Scientist: How does a small protein grip a site that mixes an exposed strand edge, hydrophobic side chains and positive charges? The target is an RCK N-terminal domain-containing protein from Bacillaceae.

Its sequence is: MTLPQTEDAILVCIPNEEVLLRVQSHLSDSHSCCLVSSDPQVIRALKSRGHQRVVEFGLKDEYLILQGRFMKVIVFESEIAETCTLLKVIRNSTCAPIIVAATVHGYPMRLYCTYGAKYVVYSKSSNISCLLS

The starting minibinder, 67 residues long, is: MSEDLEEALELARRFFRANLGDPDDVIYVFIRISPEDAKALKDRGVDVEEDDDGDSVSIVGDPDALQ

Here is the predicted structure of the unmutated complex.
């Protein structure tokens, strides 16, 4: 019997290599962390590092095919339009609360909430590792 | 205060603790809230930035700080 982990899992969306480089040292290798990306280079890098739950999707997909339940979703911001597209896809895929890690403070924060984010977080220092634990 | 607001305050606390000792860091936790919850935050002394539309705030300082 495995330990109950169905509601402790985190879904983490890493949109590009720039974000990956910033956060990769904080990513868990366990089944409690599901890593998703629309960037094939990010997917390749994550798999080469041995991450166990890595899901690739396309930006034109309607939803992700996911296993299990998630306690939260972390979406790292990229371009505004891309981030809104990712939020729409994720909102269709899980009921877990969505937190966007934003790169700027301002207008996009309200927009992301319209697309399904529960919270939008910005840090000038870019130290966002607390979101991943 | 709403359950969502308490959750946002805890998120903000975790963020501020993670960045402890960097006085130049600027942190925003943006949430949509009611006017009543916005008033409750301000009455508690939480440093917030209100949206022009009155239906959201950003928590911009450590919820446990004096200023």

Colleague: The binder pairs a strand with that edge and lays a helix alongside. All structures and outcomes here are computed predictions, untested by experiment.

Scientist: The first mutant has N to S at position 19, D to E at 24 and V to Q at 26. N19 contacts target S125 and N127, D24 grazes target K124, and V26 pairs with that lysine's backbone. What affinity change is expected?

Colleague: An increase, making this the running best. Q26 keeps the pairing, E24 stays peripheral, and S19 only brushes target N127. These contacts don't explain the gain.

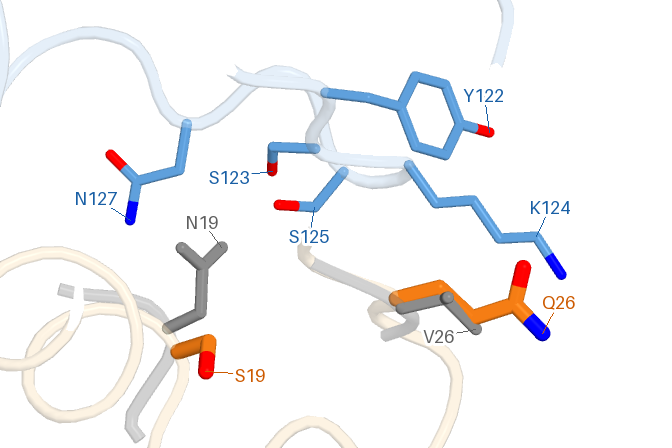
V to Q at position 26 and N to S at 19, old side chains gray and new orange, near target K124, S125 and N127 in blue. Dashes in these pictures mark polar contacts in a single prediction; the text counts only contacts that most of the models share.

Scientist: E24 skims target K124. Following E to D at position 24, how does the binder compare with the running best?

Colleague: It is predicted to bind comparably, so E24 stays. A backbone hydrogen bond to target K124 appears while another, from binder A18 to target N127, disappears.

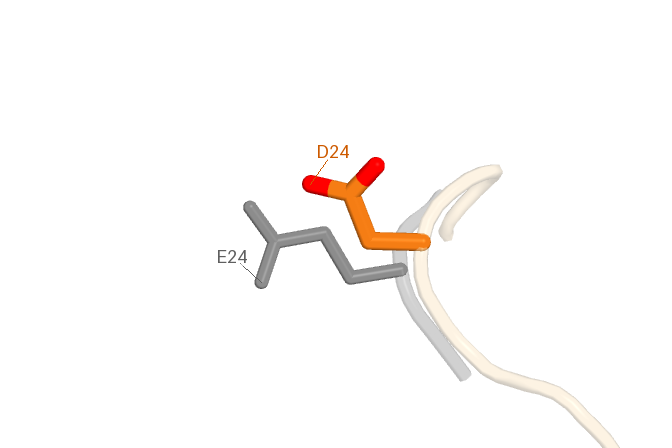
E to D at position 24, with no target residue close enough to draw.

Scientist: Take Y to H at position 28 and D to T at 55. Y28 rests against target H105 and Y122; D55 forms a salt bridge with target R110. Is this a stronger binder?

Colleague: No, it is predicted to be weaker. H28 keeps those contacts and hydrogen-bonds to H105, but T55 loses the bridge, a possible cause.

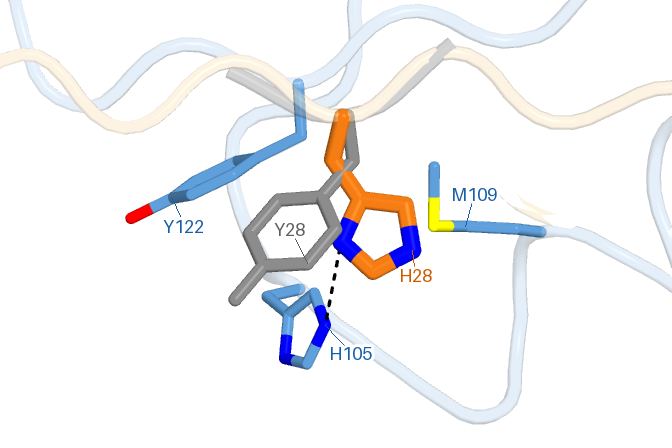
Y to H at position 28, beside target H105, M109 and Y122.

Scientist: The binder's loop residue D25 hydrogen-bonds to target S123, K124 and S125. Is D to A at position 25 likely to reinforce the interaction?

Colleague: No, predicted binding is about unchanged, and D25 stays. Alanine makes no lasting contact, so those bonds may barely repay the cost of taking aspartate out of water.

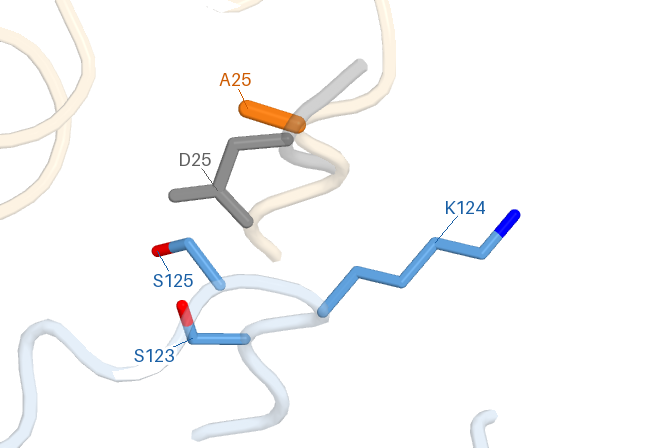
D to A at position 25, near target S123, K124 and S125.

Scientist: Next come A to L at position 8, I to Y at 31 and D to Y at 53. A8 and I31 touch target Y119, and D53 bridges to target R110. How should affinity change?

Colleague: A decrease is predicted. L8 and Y31 still meet Y119, while Y53 trades the salt bridge for packing. Crowding or the lost charge could be responsible.

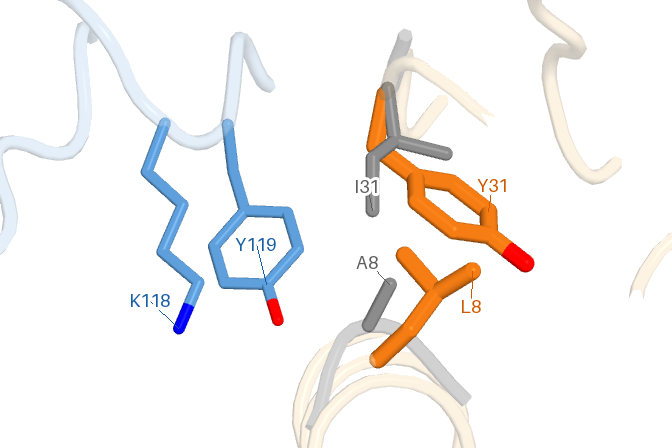
I to Y at position 31 and A to L at 8, near target K118 and Y119.

Scientist: On the binder's strand, F30 nestles among target M109, R110, C113 and V120. How does F to I at position 30 compare with the running best?

Colleague: Its modelled binding is worse. I30 keeps the backbone pairing but loses R110 and C113, suggesting that a shorter, branched side chain cannot span this patch as the ring does.

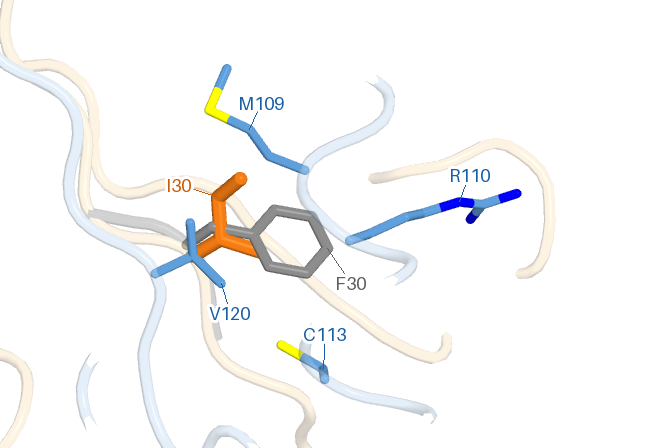
F to I at position 30, among target M109, R110, C113 and V120.

Scientist: Consider F to Y at position 15, E to D at 24 and F to W at 30. F15 touches target V121, S123, C130 and L131, E24 grazes K124, and F30 fills that same patch. Is this mutant stronger?

Colleague: No, weaker by prediction. W30 retains its partners and D24 stays marginal, but Y15 loses target S123. Either larger ring may fit less well.

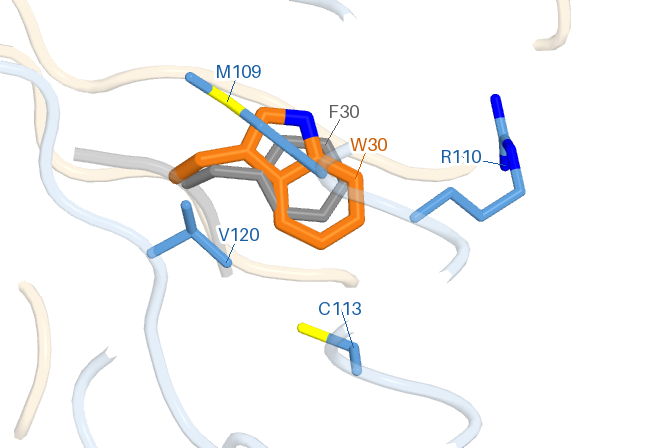
F to W at position 30, with target M109, R110, C113 and V120.

Scientist: Now F to V at position 15 and D to R at 53. F15 lies on the target patch around V121, and D53 pairs with target R110. Is reinforcement likely?

Colleague: Yes, it is predicted, and this becomes the running best. V15 keeps target V121 and C130, binder A18 regains C130, and R53 lies against R110 despite their like charges. The helix may settle better, but neither replacement can be credited alone.

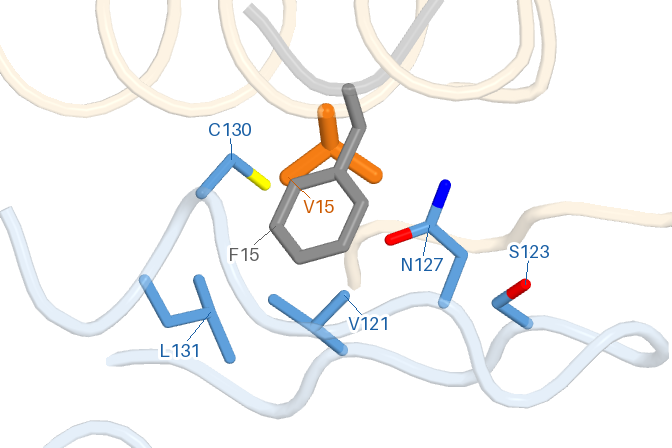
F to V at position 15, near target V121, S123, C130 and L131.

Scientist: With the helix's A18 against target C130, what affinity change is expected from A to E at position 18?

Colleague: A decrease. E18 adds hydrogen bonds to target S129 and the C130 backbone, but partly burying a charge may cost more than they return.

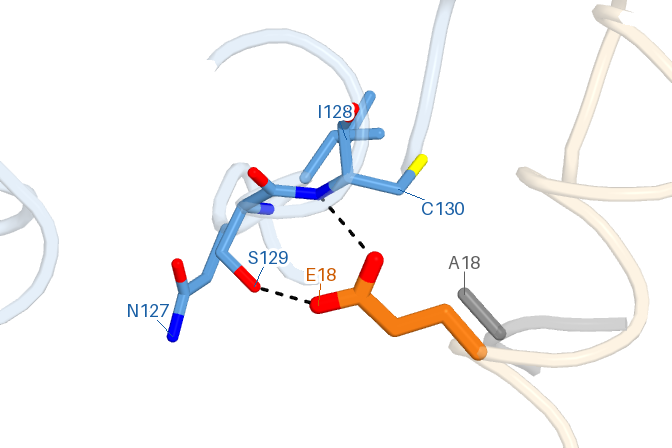
A to E at position 18, beside target N127, I128, S129 and C130.

Scientist: A8 touches target Y119, D22 brushes target S125, and D55 bridges to target R110. After A to R at position 8, D to Q at 22 and D to E at 55, how does binding compare?

Colleague: It is predicted to be far worse. The binder cannot be placed reliably, so there are no trustworthy contacts to explain why.

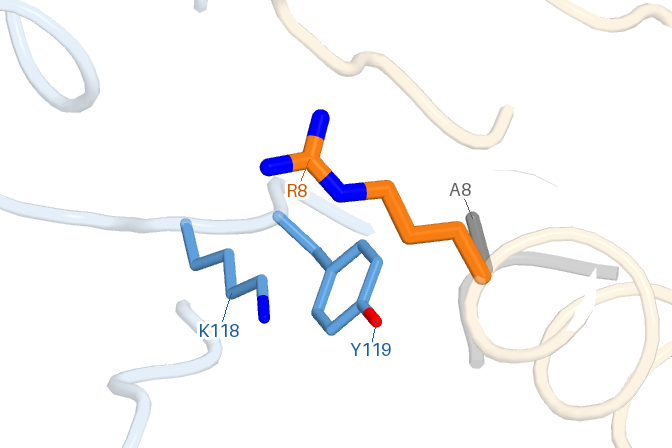
A to R at position 8, with target K118 and Y119.

Scientist: Binder R32 touches target C113 and sits near the like-charged R110. Does R to F at position 32 make a stronger binder?

Colleague: No, a weaker one is predicted. F32 meets target R110, C113 and T114 without that repulsion, so the contacts leave the loss unexplained.

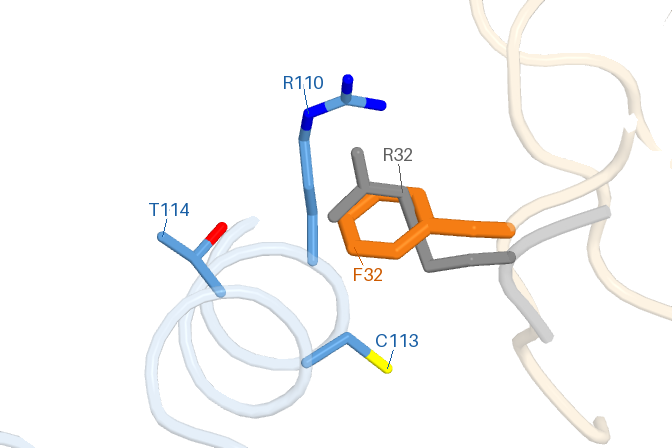
R to F at position 32, near target R110, C113 and T114.

Scientist: The strand's I31 leans on target Y119. Is I to M at position 31 likely to reinforce the interaction?

Colleague: Yes, according to the prediction, and M31 joins the running best. Its partner is still Y119; flexible, unbranched methionine may simply fit the ring better.

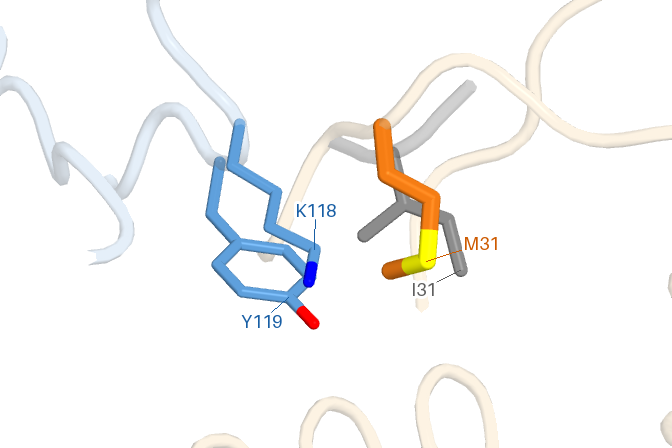
I to M at position 31, beside target K118 and Y119.

Scientist: Take D to S at position 4, I to V at 27 and V to I at 48. D4 bridges to target K118 and bonds to Y119, I27 touches target S123, and V48 has no stable target partner. What is the expected affinity change?

Colleague: None to speak of, so none is kept. S4 retains the Y119 bond, V27 still meets S123, and I48 stays uninvolved. New packing elsewhere may offset the lost bridge.

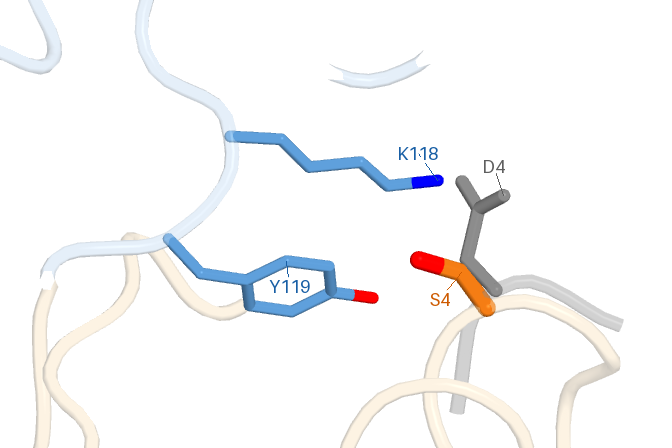
D to S at position 4, near target K118 and Y119.

Scientist: How does binding compare after D to N at position 4, L to P at 11 and D to H at 51? The aspartates bridge to target K118 and R110, and L11 touches target I99 and Y119.

Colleague: It is computed to be far worse. Both bridges and the I99 contact vanish, and binder E7 and A8 lose contacts with Y119. Proline plausibly distorts the helix, though its effect isn't isolated.

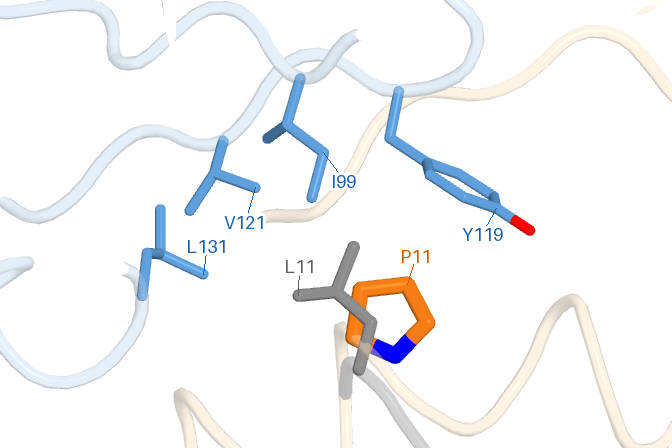
L to P at position 11, among target I99, Y119, V121 and L131.

Scientist: Consider V to Y at position 15, F to I at 30 and R to E at 53. V15 touches target V121 and C130, F30 covers the patch around target C113, and R53 adjoins target R110. Is this mutant stronger?

Colleague: No, it is predicted to be far weaker. Y15 reaches more residues and E53 bridges to R110, but I30 packs only against target M109, and binder D4 and E7 lose bonds. I30, unfavorable alone, probably contributes.

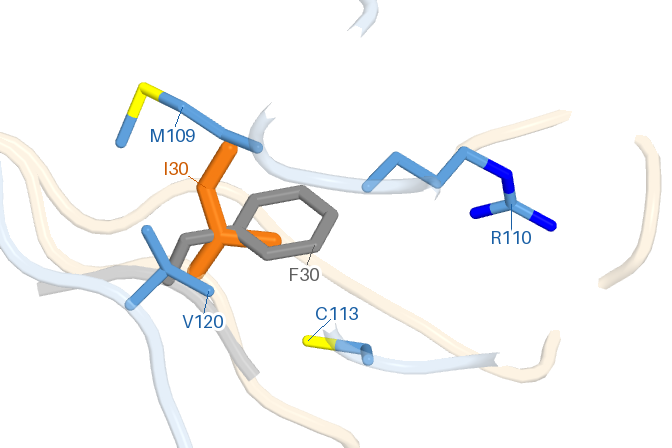
F to I at position 30, beside target M109, R110, C113 and V120.

Scientist: Try R to V at position 14, E to Q at 24 and D to S at 51. R14 hydrogen-bonds to target C130 and S133 near K72, E24 skims target K124, and D51 bridges to target R110. Is reinforcement likely?

Colleague: No, predicted binding is left much as is, and the running best stands. V14 rests on C130, Q24 stays peripheral, and S51 hydrogen-bonds to R110, perhaps an even trade.

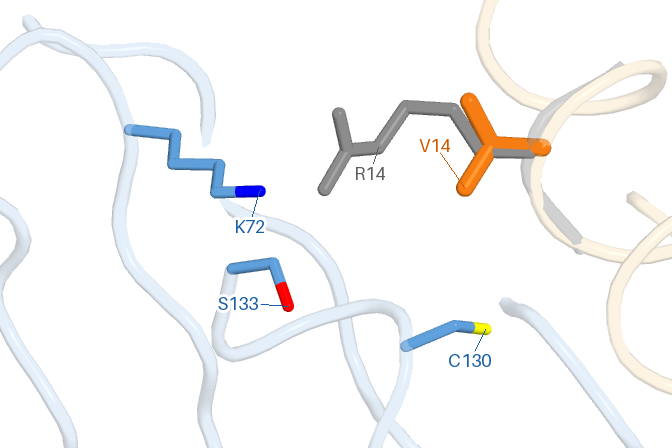
R to V at position 14, near target K72, C130 and S133.

Scientist: Which design is best overall?

Colleague: The one carrying V15, S19, E24, Q26, M31 and R53, predicted to bind far better than the start: MSEDLEEALELARRVFRASLGDPEDQIYVFMRISPEDAKALKDRGVDVEEDDRGDSVSIVGDPDALQ

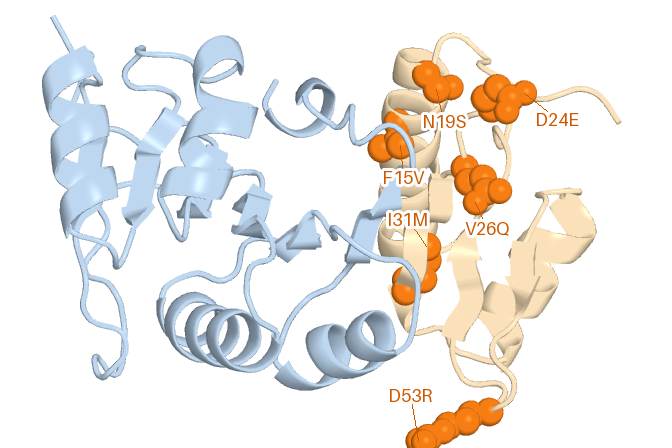
The final complex, target pale blue and binder pale orange, with side chains that differ from the start as orange spheres.

Scientist: So what does this target want from a binder?

Colleague: The predictions favor backbone pairing along target V120, Y122 and K124, with phenylalanine at binder position 30 and methionine at 31. Single replacements support those side chains, along with small A18 over glutamate and R32 over phenylalanine.

Combined replacements point less firmly to small A8, aliphatic L11, compact V15 and aromatic Y28 on the binder, with acidic D55 facing target R110. Binder positions 24 and 25 appear tolerant, and not every salt bridge seems necessary. The predictions argue against isoleucine at 30, an acid at 18 and, probably, proline in the helix or tyrosine at 15.